# A nanobody against a fungal Bet v1-like protein

The target is a Bet v1-like protein from the leotiomyceta group of fungi, and the sequence used here may be a single domain of it.

Target sequence: MPDITTDVTRIIDAPIGQVWGIVTSFGAEILWFPKCVSSSLEGYGPGSVRTILWESNQWVNEVREVMLFCDPVKHHLRFQVHNKDVGETEGGIFSNIVLEDIDGKSTKFRWYGESNPLEDPVLRASLLTYVENMYADCAEAIGQKLSRK

Starting nanobody (VHH): QVQLQESGGGLVQPGSSLRLSCAASGFDFDKFYMHWVRQAPGKGPEWVSIIIGDGNRTNYATSVKGRFSISRDNPSKTLYLQMNSLRPEDSAVYYCARYEFKGGGFSGGYGKAYRGQGTQVTVSS

Backbone model:
Amino acid sequence: MPDITTDVTRIIDAPIGQVWGIVTSFGAEILWFPKCVSSSLEGYGPGSVRTILWESNQWVNEVREVMLFCDPVKHHLRFQVHNKDVGETEGGIFSNIVLEDIDGKSTKFRWYGESNPLEDPVLRASLLTYVENMYADCAEAIGQKLSRK
Amino acid sequence: QVQLQESGGGLVQPGSSLRLSCAASGFDFDKFYMHWVRQAPGKGPEWVSIIIGDGNRTNYATSVKGRFSISRDNPSKTLYLQMNSLRPEDSAVYYCARYEFKGGGFSGGYGKAYRGQGTQVTVSS
């Protein structure tokens, strides 16, 4: 049964529509996602599958992610994460990006993950640190990309 | 041939400070998150702290938060643990460790641990 296992919130100094356009552009992650080496997309919209490859590291270097829904009214994007090296896991691994407008100028960017907690405390601490760092780096990169000047 | 060698342990009184070092070789040190783990006699291993590859993010076990500080110097391939306000319950063999993880890790994903021989920290009156 998945729990919220990481939950990162940042303020991005950019209008919500611009931030939304970046985070929902599945297949274009090489343009904005830190350390991304390649990305590709199968399909479009809900049910589409993106494949992201990052620079080699000890963690997750390649994922396939299925868009489950994309709600432009609530600015809520949910997708399921698959790491091909371990197959499907009971309960699944899910990500959610939720945006809120701040005065038409800035965006409250929240990215949270849902998964079964790992019992091994070293592995759990390591994974949470990696994921929190990745989500925070993404928010910073989006802000920098949307910064004019 | 991953090698990790801890040093800096010793016998100290409660409230003292110690700095542990870990010399790493045989891998691209700056590409790996590093950990400190400790094990007291007759107890299982206890995770202490983690630092990401570039050193910009760290985390700690609740029992040491605010007292211990992990850091790394990537050019010298050295990991550190600054331990302040030491308590008798901090007595343990301390290991620096590199964990390798495959996959998302939830259905029992797998990993290997690399660690050195450890360094003894004893806090007693």

The site includes a helical stretch of the target running from Pro121 to Ala136 and a loop carrying Gln58, Trp59 and Val60. Nearby strands and loops add a patch of mixed nonpolar and polar residues, among them Asn83, Val86, Ile93 and Ser115.

All structures and outcomes here come from computational prediction, and none is measured. Each candidate is built from and compared with the template, meaning the best design so far. Swaps are always in the binder, and numbering is sequential along each chain, without an antibody scheme.

## The CDR3 tip and the target's valines

Once G104W is made, the binder is predicted to grip the target more tightly than the starting design does. Gly104, in CDR3, only grazes the target's Asn83, Val86 and Leu127, whereas tryptophan lies against Val60, Val63, Val81, Val86 and Leu127. The indole probably helps by covering nonpolar surface that this version of the loop leaves open. The binder's Ser107 also gains a hydrogen bond to the backbone of target Asp85, and its Tyr110 meets target Val122. This candidate becomes the template.

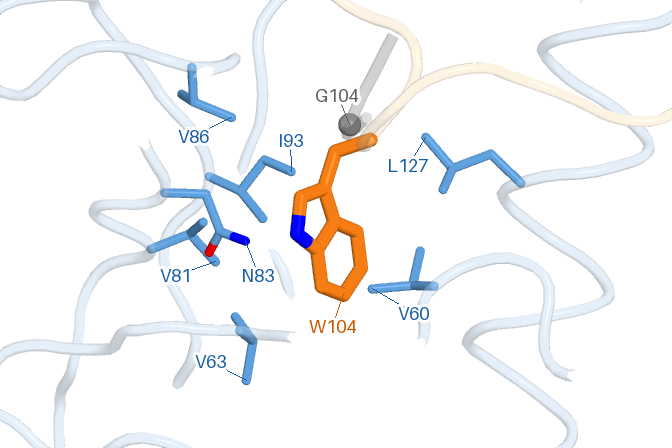
G104W among target Val60, Val63, Val81, Val86 and Leu127, with the old side chain in gray, the new one in orange and target residues in blue. Dashes in these pictures mark polar contacts in a single prediction; the description keeps to bonds found in a majority of the models.

## The helix face and the Trp59 loop

In the presence of I50L, predicted binding is greatly diminished. Ile50, in CDR2, rests on Ser126 and Thr129 of the target helix, and with leucine the complex cannot be modelled reliably. The two side chains are the same size, so the fit may depend on isoleucine's branching close to the backbone.

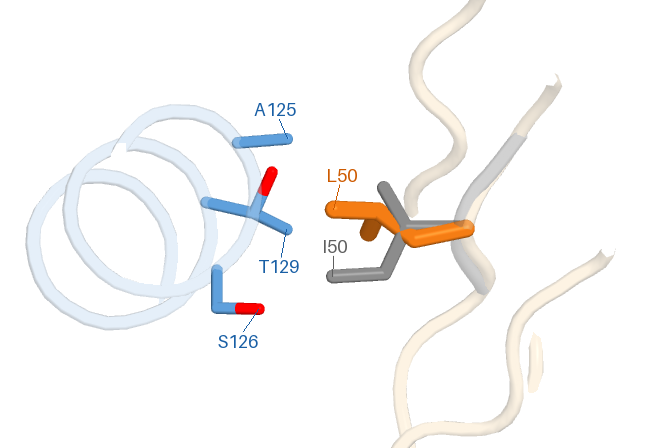
I50L beside target Ala125, Ser126 and Thr129, with the variant laid onto the template's pose.

The expected effect of Y33N on affinity is strongly detrimental. In the template, Tyr33 of CDR1 lies against the target's Thr129 and Tyr130, but the variant finds no dependable binding position. A short, polar amide presumably cannot replace the broad surface of the ring.

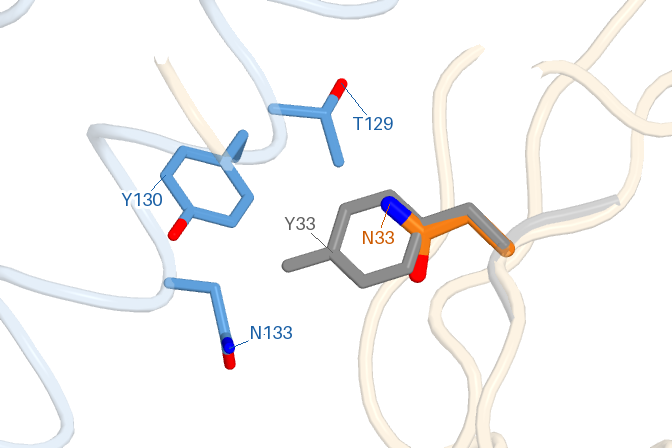
Y33N near target Thr129, Tyr130 and Asn133, with the variant superposed on the template's pose.

Once K31N+H35Y+G103F is made, the modelled grip is far looser than the template's. The binder's Lys31 has no consistent partner, but its His35 touches and hydrogen-bonds to target Ser126, and the backbone of its Gly103 bonds to target Trp59. Larger rings could crowd either spot, though with no credible complex the loss cannot be assigned to one swap.

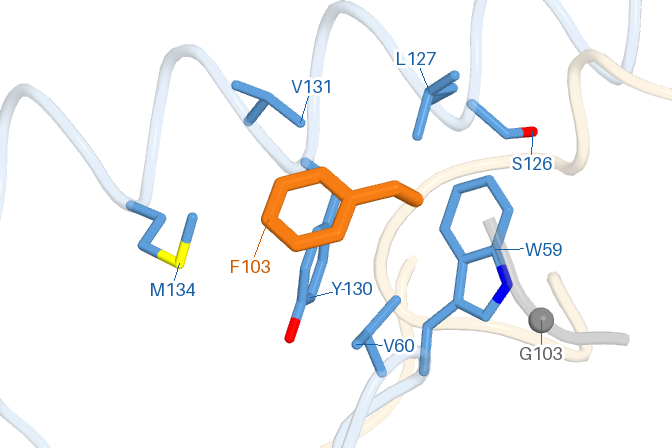
G103F near target Trp59, Val60, Leu127 and Tyr130, with the variant placed in the template's pose.

With G103R, binding appears diminished in the prediction. The backbone hydrogen bond to target Trp59 goes, and arginine merely brushes the target's Asn61 and Glu62. The binder also loses contacts from Trp47 to target Pro121 and from Trp104 to target Leu127, along with the Ser107 hydrogen bond. This spread of losses suggests that glycine lets the loop sit in a way that a long side chain disturbs.

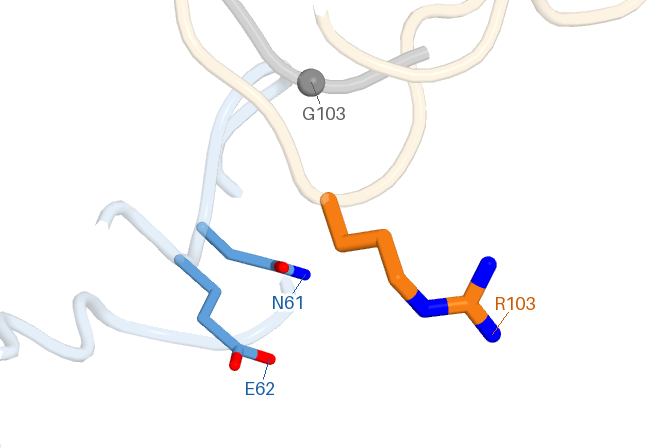
G103R beside target Asn61 and Glu62, with the old binder laid onto the new pose.

For Y33P, the predicted effect on affinity is severely detrimental. The ring that meets target Thr129 and Tyr130 is removed, and no trustworthy complex emerges. Proline may also distort CDR1, but the similar result with asparagine points to the missing ring as a shared cause.

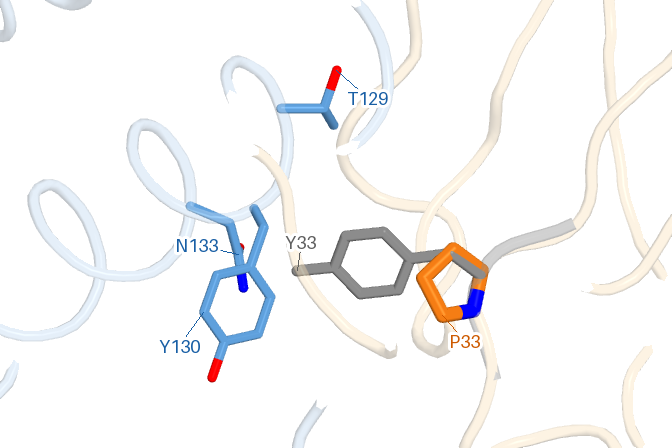
Y33P near target Thr129, Tyr130 and Asn133, with the variant overlaid on the template's pose.

Once Y99V is made, the binder is expected to hold the target much more loosely than the template does. Tyr99, at the base of CDR3, leans on target Val122, and the valine variant cannot be placed with confidence. Being nonpolar seems insufficient here, perhaps because valine lacks the reach of tyrosine.

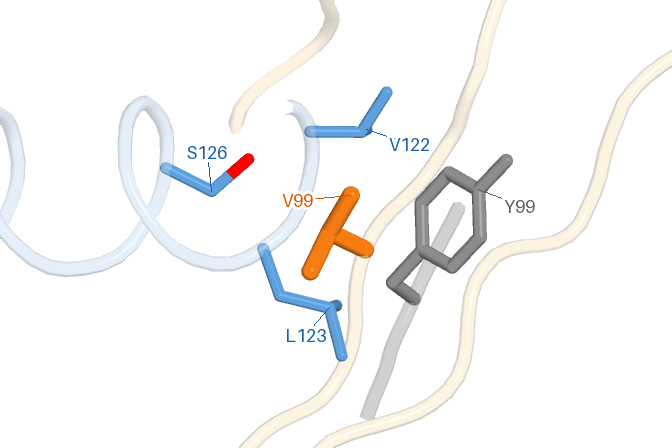
Y99V with target Val122, Leu123 and Ser126.

## CDR3 between the helix and the strands

In the presence of W104G+F106P+S107F, predicted binding is greatly enhanced. Position 104 returns to glycine and gives up its packing against the target's valines. Phe107 replaces serine and its bond to target Asp85, taking over the target's Ile93, Ser115, Leu118 and Leu127 from the former Phe106 and adding Thr89. Pro106 settles against Leu123, Ser126 and Leu127 of the target helix. Elsewhere, the binder's Tyr33 picks up target Gln58, while its His35 loses the hydrogen bond to Ser126.

In effect, the phenyl ring moves one place along the loop, and a proline, which may stiffen the turn, covers the helix beside it. No swap is isolated, so the gain belongs to the set. All three are carried into the new template.

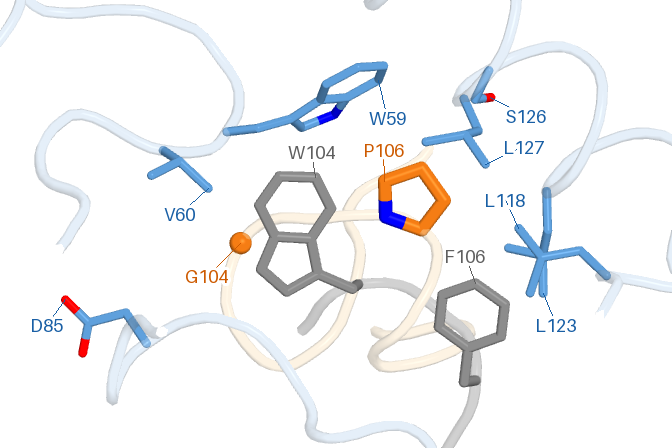
W104G+F106P with target Trp59, Val60, Asp85, Leu123, Ser126 and Leu127, the old binder laid onto the new pose.

The computed effect of G105Y on affinity is beneficial. Gly105 only skims the target's Trp59 and Val60, whereas tyrosine fits against Val60, Asn83 and Ile93. The backbone of the binder's Gly103 also gains a hydrogen bond to target Asn83. A ring with a polar tip plausibly suits this mixed patch, and Tyr105 joins the template.

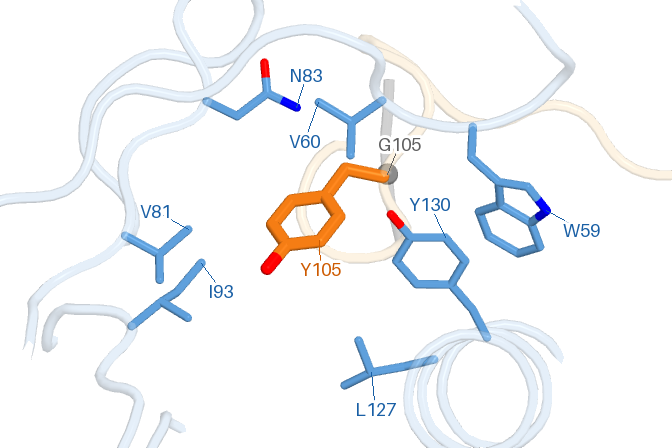
G105Y among target Trp59, Val60, Asn83 and Ile93.

## Along the target's Gln58 to Val60 loop

Once Y33P is made in this template, the predicted grip is far looser. Here Tyr33 makes a backbone hydrogen bond to target Gln58 and contacts Gln58, Trp59, Thr129 and Tyr130, bridging the target's loop and helix. Proline keeps only Trp59. In CDR2, Arg57 comes away from target Thr129 and Glu132, and Asn59 loses its bond to Thr129. New contacts from the binder's Lys31, Ile50 and Ile52 apparently do not compensate.

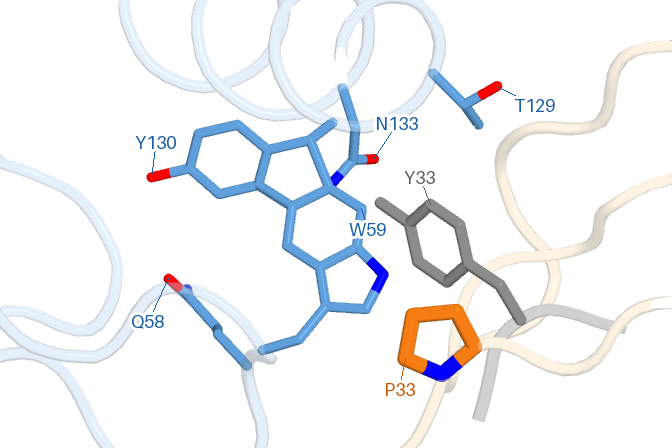
Y33P with target Gln58, Trp59, Thr129 and Tyr130.

With G104Y, modelled binding appears diminished. Tyrosine reaches the target's Val60, Val63 and Val81 and makes a backbone hydrogen bond to Asp85. However, the main-chain hydrogen bond between Gly104 and target Val60 disappears, as does the bond from Gly103 to target Asn83. Tryptophan helps at this position in the starting loop, so context seems to matter. With Tyr105 already on Val60, extra bulk may offer less than those bonds do.

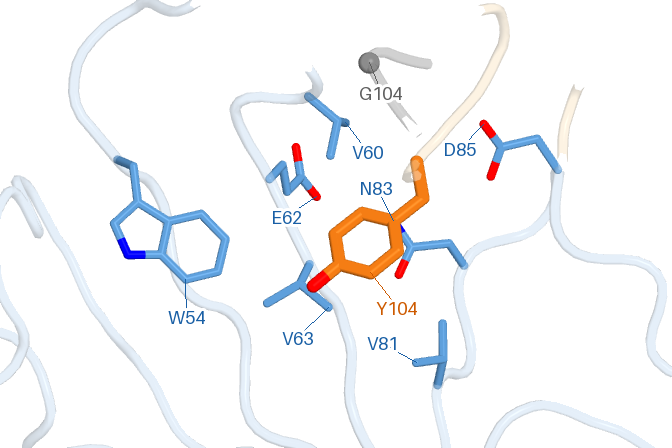
G104Y among target Val60, Val63, Val81, Asn83 and Asp85, with the old binder superposed on the new pose.

The expected effect of G104L on affinity is detrimental. Leucine contacts the target's Val60, Val81 and Val86, but the same backbone bonds are lost. The binder's Pro106 also slips off target Ser126, and its Phe107 off Thr89. An aliphatic and an aromatic side chain both fall short, which suggests that this version of the loop relies on glycine for a close approach.

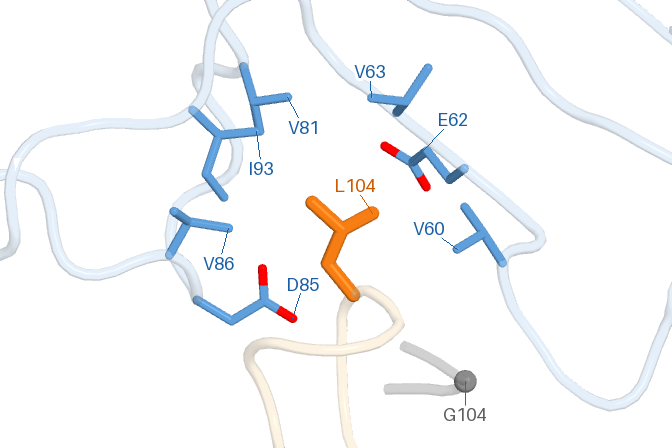
G104L among target Val60, Val81 and Val86, with the old binder overlaid on the new pose.

Once F32L is made, the binder is predicted to grip more loosely than the template does. Both side chains at this CDR1 position touch target Gln58, so the local contacts do not explain the result. Farther away, the binder's Arg57 trades packing on target Thr129 for a hydrogen bond to Asn133, and its Tyr105 gains Val81 and Val86. Its Gly103 loses Asn83 and its Phe107 loses Thr89, hinting that the Phe32 ring helps seat the binder.

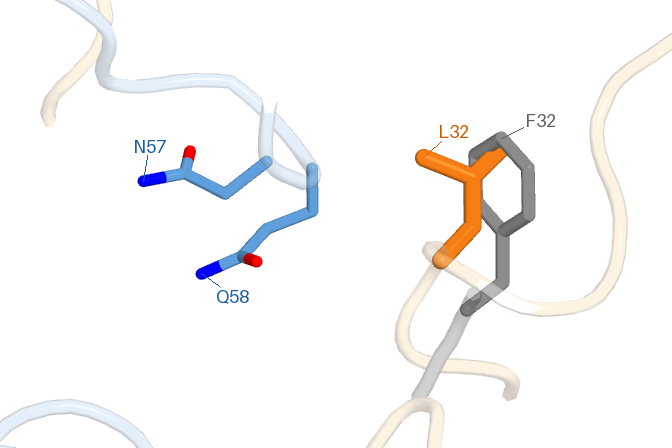
F32L beside target Asn57 and Gln58.

## Around Val122 and Leu127 of the target helix

In the presence of Y99E, predicted binding is sharply diminished. Glutamate gives up the contact with target Val122 and scarcely reaches the target's Asn57 and Ser126. The binder shifts, so that its Tyr33 loses both the bond to Gln58 and the contact with Trp59, and its Arg57 leaves Thr129. A carboxylate is probably a poor neighbor for Val122, and together with Y99V this argues for a large, uncharged ring.

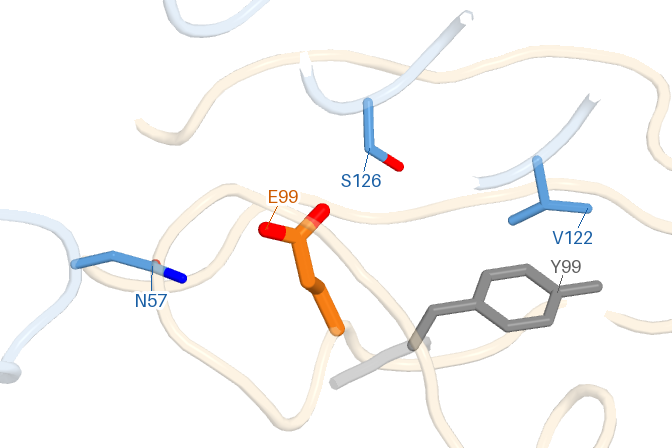
Y99E with target Asn57, Val122 and Ser126.

For Y33N+I50T+G103L, the computed effect on affinity is strongly detrimental. These swaps alter Tyr33 where it bridges the target's loop and helix, Ile50 on target Ser126 and Thr129, and Gly103 at its bond to target Asn83. No reliable complex results. Y33N alone is very damaging in an earlier template and might suffice, but the contributions cannot be separated here.

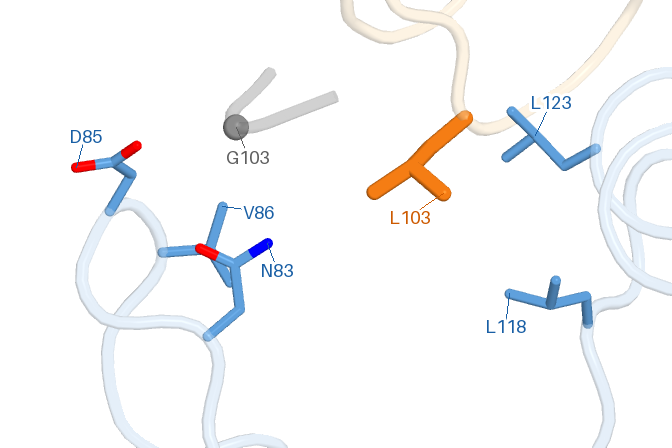
G103L near target Asn83, Asp85 and Val86, with the variant laid onto the template's pose.

Once H35Y+I50Y+Y99F is made, the binder is expected to hold on far more loosely than the template does. All three positions face the target helix: His35 lightly touches Val122 and Ser126, Ile50 sits on Ser126 and Thr129, and Tyr99 meets Val122. The variant has no convincing bound arrangement. Two new tyrosines may overfill this space, although a cost from losing the Tyr99 hydroxyl cannot be excluded.

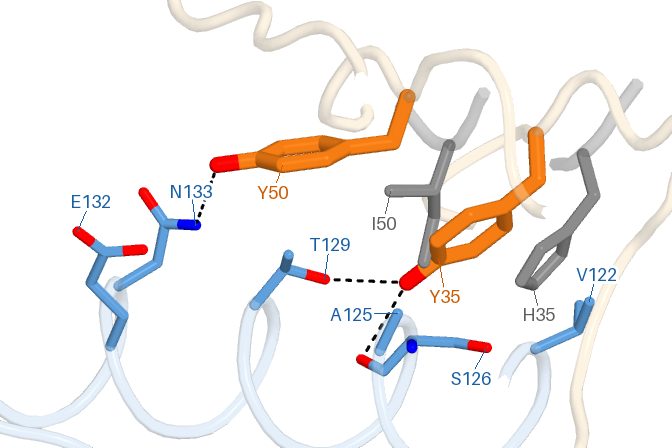
H35Y+I50Y with target Val122, Ala125, Ser126 and Thr129.

With P106Y+F107L+Y110L, modelled binding appears greatly diminished. Tyr106 keeps the target's Trp59 and Leu127 but loses proline's contacts with Leu123 and Ser126. Leu107 retains only Ile93 from the broad target patch under Phe107. Leu110 still touches target Val122 and Leu123, but lacks tyrosine's contact and hydrogen bond with Asp120. The backbone bonds of the binder's Gly103 and Gly104 go too, so the whole loop seems to fit less well, with no single swap identifiable as the cause.

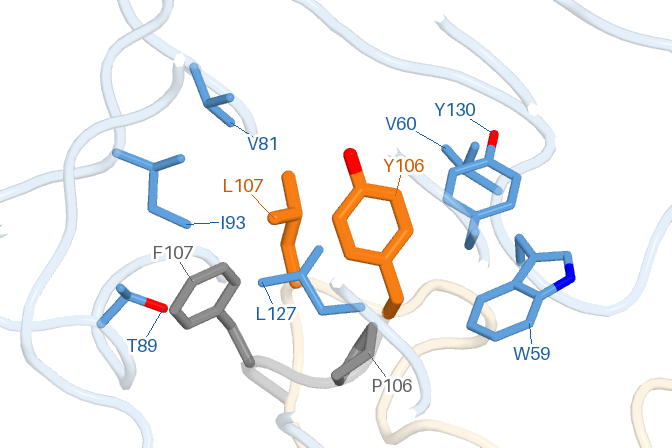
P106Y+F107L with target Trp59, Thr89, Ile93 and Leu127.

## The interface as a whole

The best design of the series carries G105Y+F106P+S107F relative to the start, with position 104 back at glycine. It is predicted to bind far better than the starting nanobody, and its interface is modelled with confidence.

Final sequence: QVQLQESGGGLVQPGSSLRLSCAASGFDFDKFYMHWVRQAPGKGPEWVSIIIGDGNRTNYATSVKGRFSISRDNPSKTLYLQMNSLRPEDSAVYYCARYEFKGGYPFGGYGKAYRGQGTQVTVSS

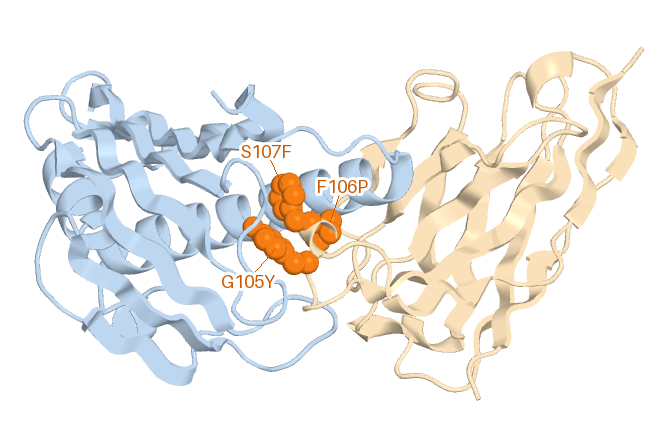
The whole final complex, with the target in pale blue, the binder in pale orange and the side chains that differ from the start as orange spheres.

The predictions favor a binder that holds the target helix and its neighboring loops together. Tyr33 spans helix and loop, Phe32 is preferred to leucine beside target Gln58, Ile50 fits against target Ser126 and Thr129, and Tyr99 supplies a large ring at target Val122. The binder's Trp47, Arg57, Asn59 and Phe101 also make contacts but are never varied, and Tyr110, which bonds to target Asp120, is changed only in combination.

At the CDR3 tip, the favored arrangement is glycine at 103 and 104 for backbone bonds to target Asn83 and Val60, followed by tyrosine at 105, a compact proline at 106 and phenylalanine at 107 over target Ile93, Leu118 and Leu127. The predictions argue against removing the rings at 33 and 99, altering the branching at 50, putting a long side chain at 103, or adding bulk at 104 once positions 105 to 107 cover the adjacent surface.